The target was the acetyltransferase EpsM from Bacteroidota.

Target sequence: MILYGASGHCKSVIDIAESISEEITRIYDDNPKVEAVCHIPVQKFLTEPSNAYEPWIVSIGNNRNRRKIAEKLTQNFGLLIHRTASVSSWSTVGDGTVIMANVVINTCTSIGKHCIINSGAVIEHDCQIEDFAHISPNASLAGGVTVGEGTHIGIGACVLPEIKIGKWVTIGAGAVIIKDVADGAVVVGNPGRIIG

Starting antibody Fv, with the heavy and light chains each numbered sequentially: VH: QVQLVQSGAEVKKPGSSVKVSCKASGYTFTSHDIHWVRQAPGQGLEWMGIIEIHDSFIYYNQRFKGRVTITADESTSTAYMELSSLRSEDTAVYYCARMVNLKGSFDYWGQGTLVTVSS VL: DIVMTQTPLSLSVTPGQPASISCRSSQSLNMSDGDYANHWYLQKPGQSPQLLIYKGSNRASGVPDRFSGSGSGTDFTLKISRVEAEDVGVYYCMQILKYPHTFGQGTKLEIK

In silico complex, binder last:
Amino acid sequence: MILYGASGHCKSVIDIAESISEEITRIYDDNPKVEAVCHIPVQKFLTEPSNAYEPWIVSIGNNRNRRKIAEKLTQNFGLLIHRTASVSSWSTVGDGTVIMANVVINTCTSIGKHCIINSGAVIEHDCQIEDFAHISPNASLAGGVTVGEGTHIGIGACVLPEIKIGKWVTIGAGAVIIKDVADGAVVVGNPGRIIG
Amino acid sequence: QVQLVQSGAEVKKPGSSVKVSCKASGYTFTSHDIHWVRQAPGQGLEWMGIIEIHDSFIYYNQRFKGRVTITADESTSTAYMELSSLRSEDTAVYYCARMVNLKGSFDYWGQGTLVTVSS
Amino acid sequence: DIVMTQTPLSLSVTPGQPASISCRSSQSLNMSDGDYANHWYLQKPGQSPQLLIYKGSNRASGVPDRFSGSGSGTDFTLKISRVEAEDVGVYYCMQILKYPHTFGQGTKLEIK
């Protein structure tokens, strides 16, 4: 498996791969600042390799940058689910997504492409998580929640049932979301309030 | 017309090394990967490793425990495979093969190089 | 490593009759774009291997239409609708999804 992006998030992605005995063969970065990550060599990205079949993960934490890279690649994208994650067989997970340790994804939930479902996050039944979303560590989404493309749900945030969160929203750490959130909003606090 | 022409047969003693050459012609050498595959007498095919010429990426089958070295020389359009610490079980025909980028298949193969390891 | 298992290992066919070779992988060879990381090669007696089928079902250039590939997931099949004398040799399936790339054991085709 090939990774694109050599930041700190790359380390967490490597940990998932190791938990399921998936080998990471190389890491690319546009501007390498290190020679290796977890003893795996980092190369500057110039052009796509000719191997059309080895799967890729875009290991970039920033949602907009992850989308930019994913859209320029014509590669086979993989899927990484940590061995300790509990993912319902009735749920779906899109290609390019990574699911960290101790995540719970309940029945009839759909997870889009190139998402980050981070350590200990809980996503209840009938949720819809759109492409390029990031659900941060210990965030909790109640049943029937919608999270729009590219939205970042902050560490330890809680979202009430049936809430619709728009695209490219930022939910602050520990926020309690009790109302729908429009596209592009920045929401903090308990109860959550828009600040930008 | 695409051709991969390999070096001639070799007879080697246990513990020595062999270096097999693979000269490419009829295409832009850097535009395709070169793979190495071996076949012991009466046996099937075994993949040894790859070199991506354009970016110098190399991956070896771990079964060889660091005994294989793959290189390429762009100025001569030649790929090389060196196998060290030879054993009798390394007696095989060694092939180079060109990979078609988007298909991921070997469309052209060298003629093969017989390496015989005996005391 | 992905293990590729071919059946049968040997096949004796009367000319003009069909032949079928099965290949099973220890892991799914499905790709995210709907293609398959499976290829088929023929090694005729005294020759280097030659490509027959790529990506599960696509015939390589110059391969007669009596050859066909099918399958998905872990199960792939090579069929020859009418075997001819020139079809003798050893048939190999291959996976390219993961390093190391691996081949099946080979299926020897002979004419009765």

All structures and binding outcomes here were predicted by a model that scored the interface, and none was measured.

The first step, light I96M, ranked worse than the starting design, which remained the parent. Ile96 in CDR-L3 had rested against target Tyr53, and with methionine the model could not place the binder reliably. A longer, more flexible side chain may have fitted the ring less well than a compact, branched one.

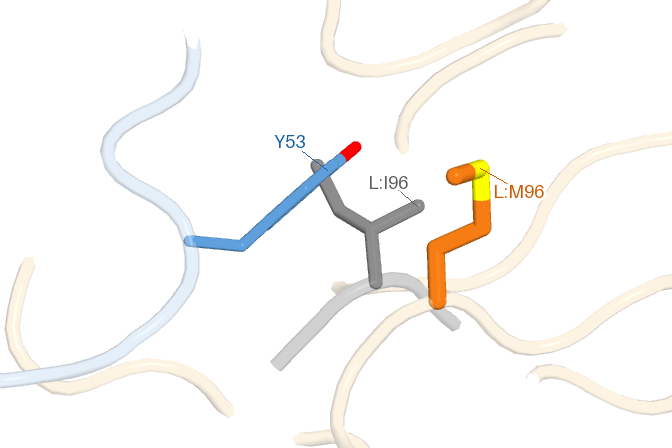
Light I96M is shown beside target Tyr53, with the old side chain in gray, the new one in orange and the target in blue. Each close-up shows one of several predicted models, with close polar atoms joined by dashes; a bond that most other predictions lack is treated as absent in the text.

Light I96E ranked far worse than the parent and was dropped. It too gave no dependable pose. Glutamate put a charge where isoleucine had offered target Tyr53 a nonpolar surface, and the cost of partly burying that charge could explain why it fared worse than methionine.

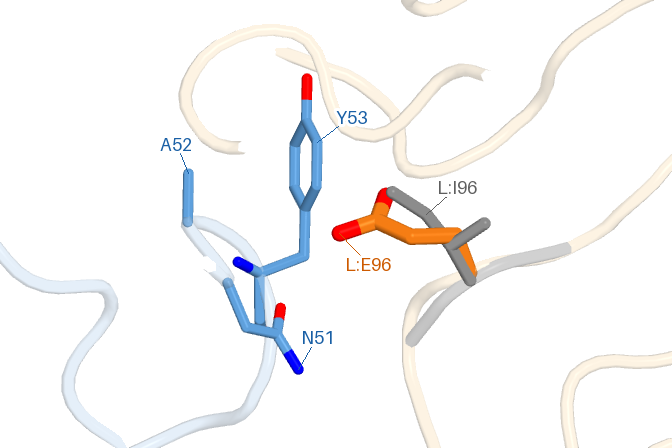
Light I96E is laid onto the parent's pose, with target Asn51, Ala52 and Tyr53.

Heavy D33Y was strongly disfavored by the calculation. Asp33 in CDR-H1 had formed a hydrogen bond with target Ser50, whereas the variant's placement was uncertain. Tyrosine can also form hydrogen bonds, but its hydroxyl sits beyond a bulky ring and probably could not stand in for the short carboxylate.

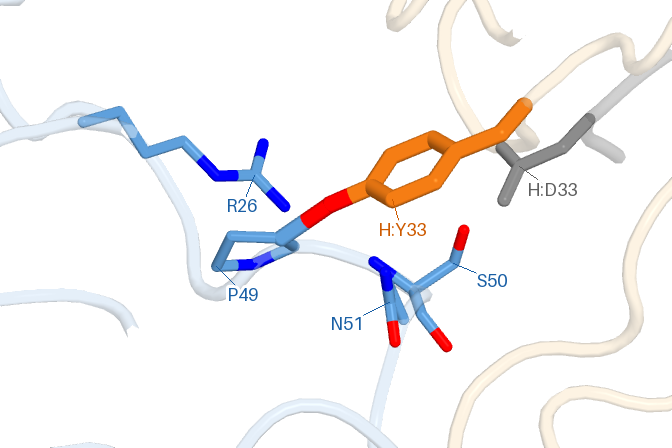
Heavy D33Y is shown with target Arg26, Pro49, Ser50 and Asn51.

The next step, light Y99P, was inferior by the score. In CDR-L3, Tyr99 had hydrogen-bonded to target Asn51 and lain against target Glu54. No reliable complex emerged with proline, which lacks both the hydroxyl and the aromatic face and may also have constrained the loop.

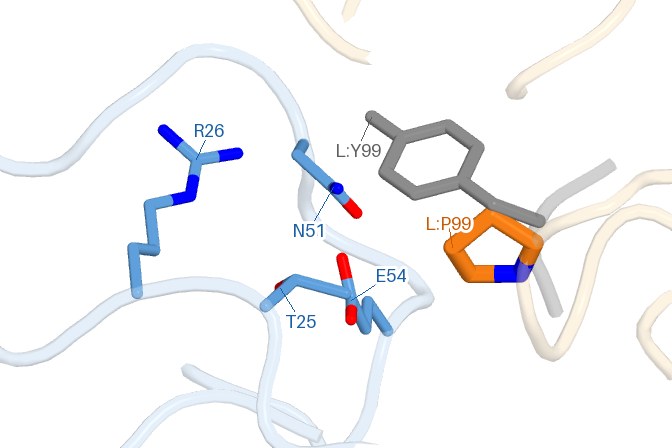
Light Y99P appears with target Thr25, Arg26, Asn51 and Glu54.

Heavy E52D ranked far worse. Glu52 in CDR-H2 had made a salt bridge with target Arg26. Aspartate kept the charge but was one methylene shorter, so reach was the likely problem, although the variant's pose was too uncertain to confirm it.

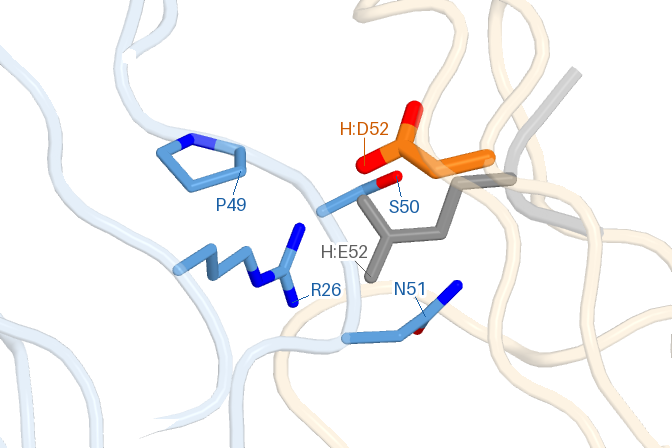
Heavy E52D is drawn with target Arg26, Pro49, Ser50 and Asn51.

The calculation strongly disfavored light K98V, leaving the starting design as the parent. Lys98 in CDR-L3 had both lain along target Glu22 and paired with its charge. The model found no convincing arrangement with valine, a short, neutral residue that could not supply the salt bridge.

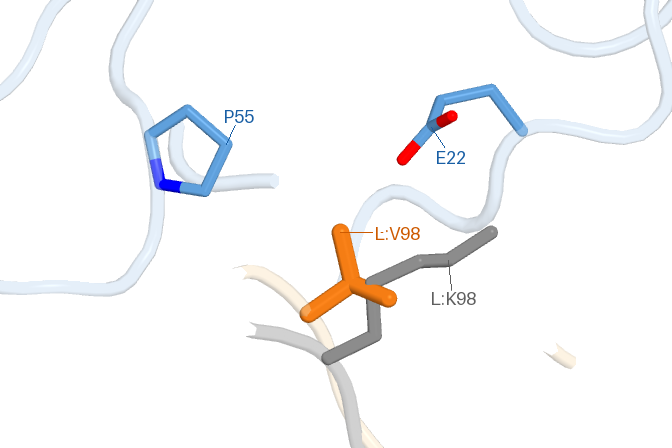
Light K98V is shown with target Glu22 and Pro55.

Heavy L102G ranked better and was carried forward. Leu102 in CDR-H3 had only grazed target Ala52 and Tyr53, whereas the Gly102 backbone hydrogen-bonded to target Tyr53 and to the backbone of target Ser50. Heavy Met99 also came against target Asn51, while light Tyr99 lost its hydrogen bond to that residue. Removing a little-used side chain probably let the loop settle closer to the target.

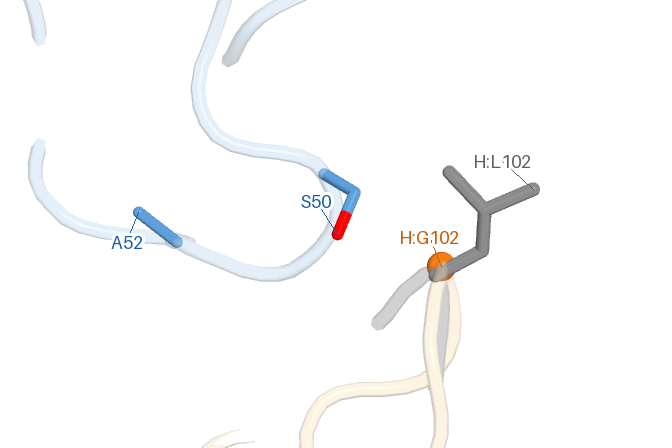
Heavy L102G appears with target Ser50 and Ala52.

On this new parent, light I96V ranked about the same and was not kept. Valine met target Tyr53 as isoleucine had, though heavy Met99 left target Asn51 and heavy Gly102 lost its backbone bond to target Ser50. Set beside methionine and glutamate, the result suggested a preference for a compact, beta-branched hydrophobic residue.

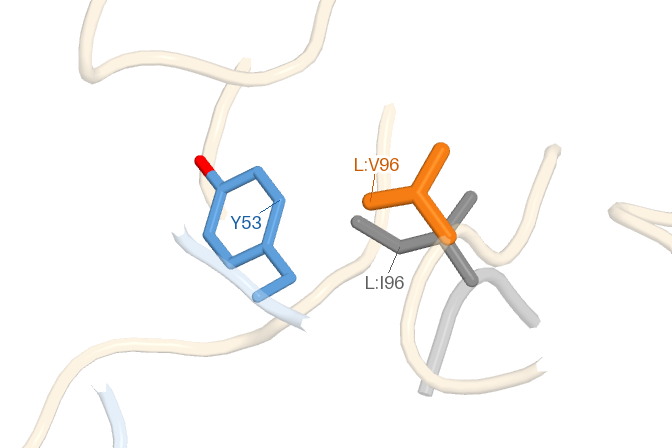
Light I96V is shown beside target Tyr53.

Heavy F57Q was far inferior by the score. The ring of Phe57 in CDR-H2 had lain against target Arg26, and the glutamine variant could not be positioned with confidence. An aromatic face suits the flat, charged end of arginine, and a flexible amide was presumably a poor substitute.

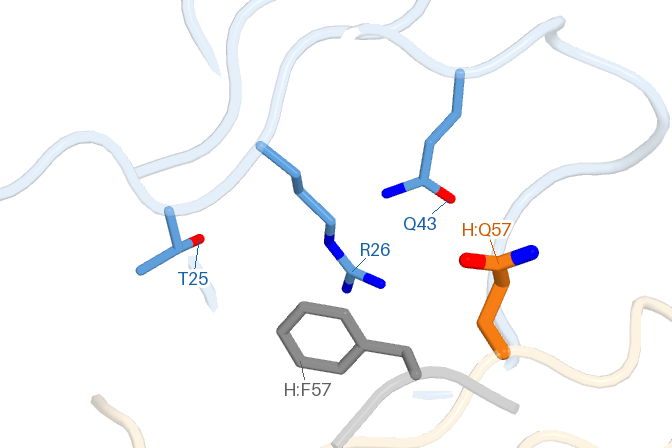
Heavy F57Q is drawn with target Thr25, Arg26 and Gln43.

Heavy S56D was favored by the calculation and joined heavy L102G in the parent. Neither serine nor aspartate at this CDR-H2 position touched the target consistently, so the contacts did not explain the gain.

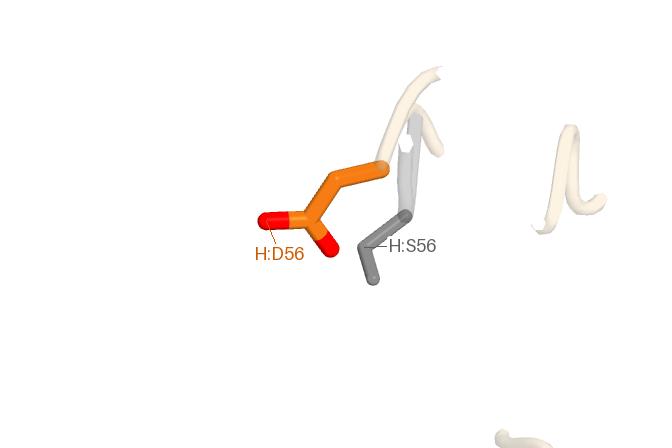
Heavy S56D is shown with no target residue near enough to draw.

Heavy N101S left the ranking essentially unchanged, and the parent kept asparagine. Asn101 in CDR-H3 had rested on target Ser50, which the smaller serine only brushed. That side-chain contact apparently contributed little.

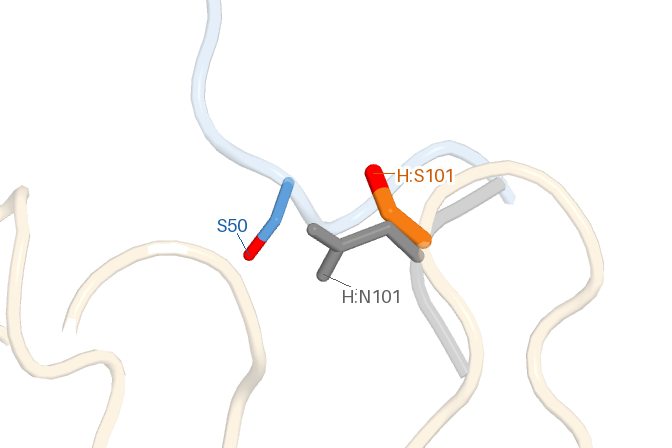
Heavy N101S appears beside target Ser50.

Light I96V, tried again with heavy S56D present, came out level with the parent. Valine again preserved the contact with target Tyr53, suggesting that the extra carbon of isoleucine was dispensable. Isoleucine stayed in place.

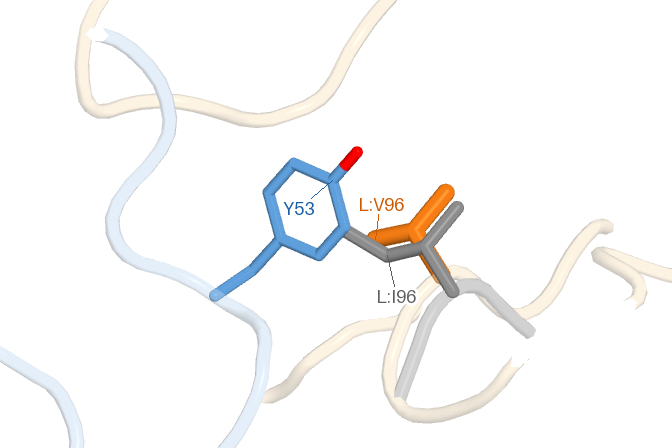
Light I96V is drawn with target Tyr53.

Light N30R was superior by the score and became part of the parent. Asn30 in CDR-L1 had made no lasting contact, but arginine formed a salt bridge with target Asp95. Heavy Phe57 also gained a contact with target Thr25. The long, positive side chain probably helped by reaching an acidic group that asparagine had left unpaired.

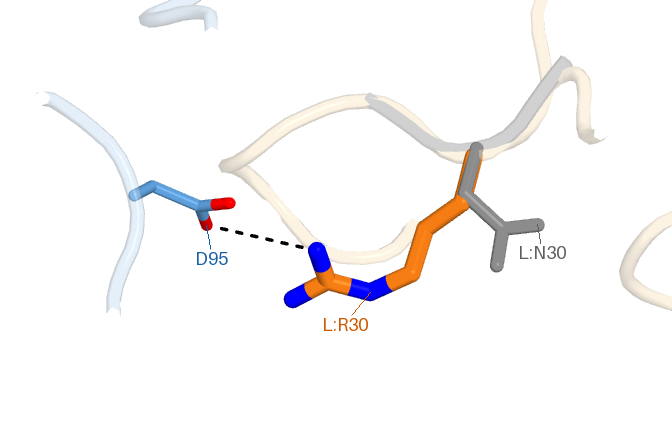
Light N30R is shown with target Asp95.

Light S32V ranked far worse than that parent. Ser32 in CDR-L1 had hydrogen-bonded to target Asn76 through both backbone and side chain, bonded to the backbone of target Phe77, and touched target Phe77 and Asp95. Valine only packed against target Pro55, Asn76 and Phe77. Light Arg30 lost its salt bridge and light Met31 its contact with Asn76. New contacts from heavy His54 to target Pro49 and from heavy Asp55 to target Tyr28 did not compensate, suggesting that the small hydroxyl had anchored the loop.

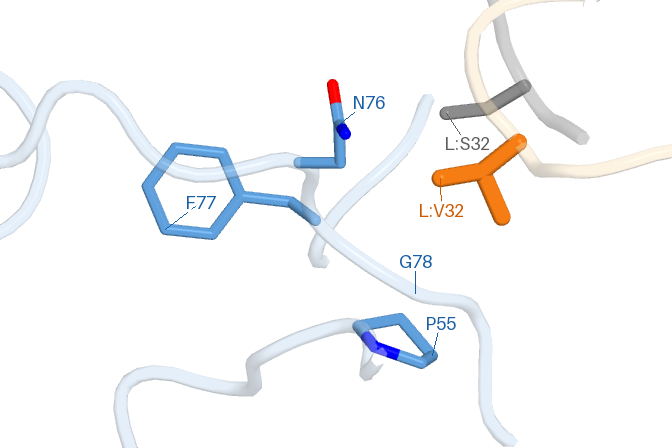
Light S32V is shown with target Pro55, Asn76, Phe77 and Gly78, with the parent laid onto the new pose.

A repeat of heavy N101S, now alongside light N30R, was neither favored nor disfavored and was not retained. Serine again made only glancing contact with target Ser50, where asparagine had fitted more closely, supporting the view that this position tolerated a smaller polar residue.

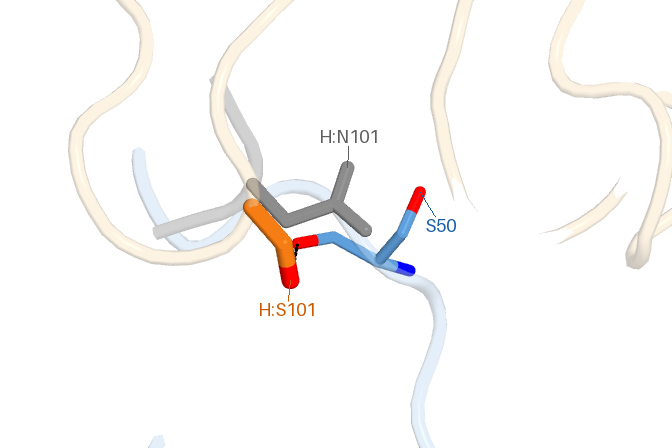
Heavy N101S is drawn beside target Ser50.

Heavy F57Q was also repeated, and the calculation strongly disfavored it. In this parent Phe57 had covered both Thr25 and Arg26 of the target, and glutamine again left the pose unresolved. The intervening edits had evidently not made the ring dispensable.

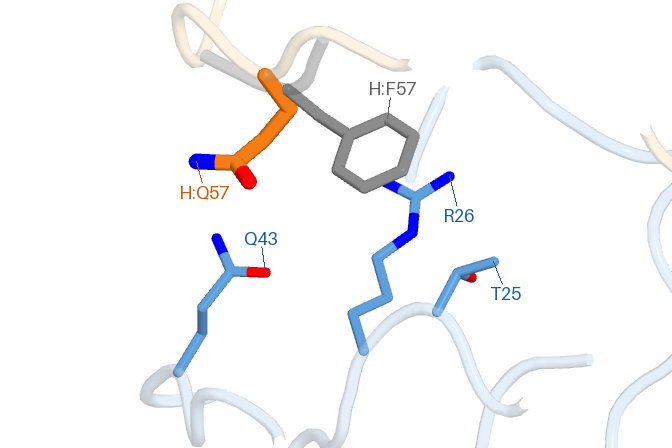
Heavy F57Q is laid onto the parent's pose, with target Thr25, Arg26 and Gln43.

Light M31H ranked worse and was dropped. Met31 in CDR-L1 had lain against target Tyr53 and Asn76. Histidine kept the former contact and hydrogen-bonded to the latter, but the binder shifted. Heavy Asp55 gained a hydrogen bond to target Tyr28, heavy Phe57 reached target Gln43, and heavy Met99 moved from target Tyr53 to Asn51. Meanwhile, heavy Glu52 lost a hydrogen bond to Asn51 and light Arg30 its salt bridge to target Asp95. The rigid ring may have fitted only at the expense of these other contacts.

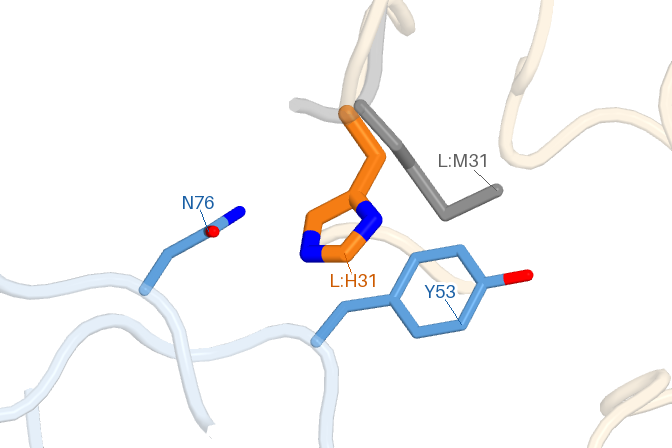
Light M31H is shown with target Tyr53 and Asn76, with the parent laid onto the new pose.

The best design overall carried heavy L102G, heavy S56D and light N30R. It ranked far better than the start, and its interface was predicted with moderate confidence.

Final sequence: VH: QVQLVQSGAEVKKPGSSVKVSCKASGYTFTSHDIHWVRQAPGQGLEWMGIIEIHDDFIYYNQRFKGRVTITADESTSTAYMELSSLRSEDTAVYYCARMVNGKGSFDYWGQGTLVTVSS VL: DIVMTQTPLSLSVTPGQPASISCRSSQSLRMSDGDYANHWYLQKPGQSPQLLIYKGSNRASGVPDRFSGSGSGTDFTLKISRVEAEDVGVYYCMQILKYPHTFGQGTKLEIK

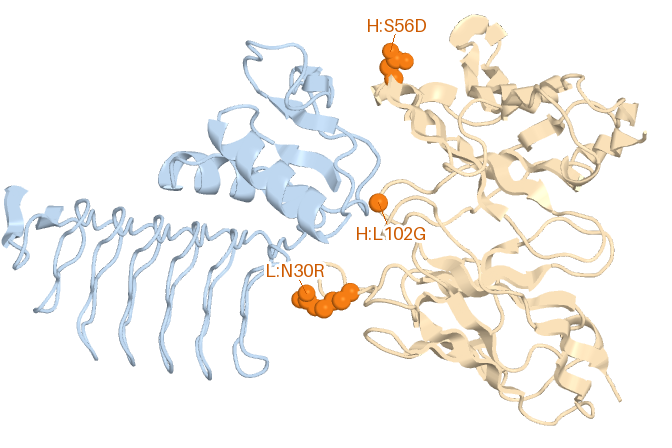
The whole final complex is shown with the target in pale blue, the binder in pale orange and the side chains that differ from the start as orange spheres.

On this largely loop-built site, the predictions favored long charged side chains that reached opposite charges: heavy Glu52 to target Arg26, light Lys98 to target Glu22, and light Arg30 to target Asp95. They also favored an aromatic ring at heavy 57 over target Thr25 and Arg26. Around target Tyr53, they preferred isoleucine or valine at light 96 and flexible methionine at light 31. Heavy Met99 and light His101 also met Tyr53, and heavy Tyr59 met target Glu23 and Thr25, but those positions were never edited.

For hydrogen bonding, the calculation preferred serine at light 32 against target Asn76 and Phe77, aspartate at heavy 33 for target Ser50, and tyrosine at light 99, whose bond to target Asn51 was present again in the final model. Glycine was favored at heavy 102, although its backbone bonds were not among the final contacts, and aspartate at heavy 56 helped without an evident partner. Heavy 101 accepted either asparagine or serine.

The predictions argued against shortening or neutralizing the salt-bridging residues, putting a charge or a longer chain at light 96, adding bulk at heavy 33, and removing the rings at heavy 57 or light 99. They also disfavored valine at light 32 and histidine at light 31, both of which made new contacts while displacing established ones.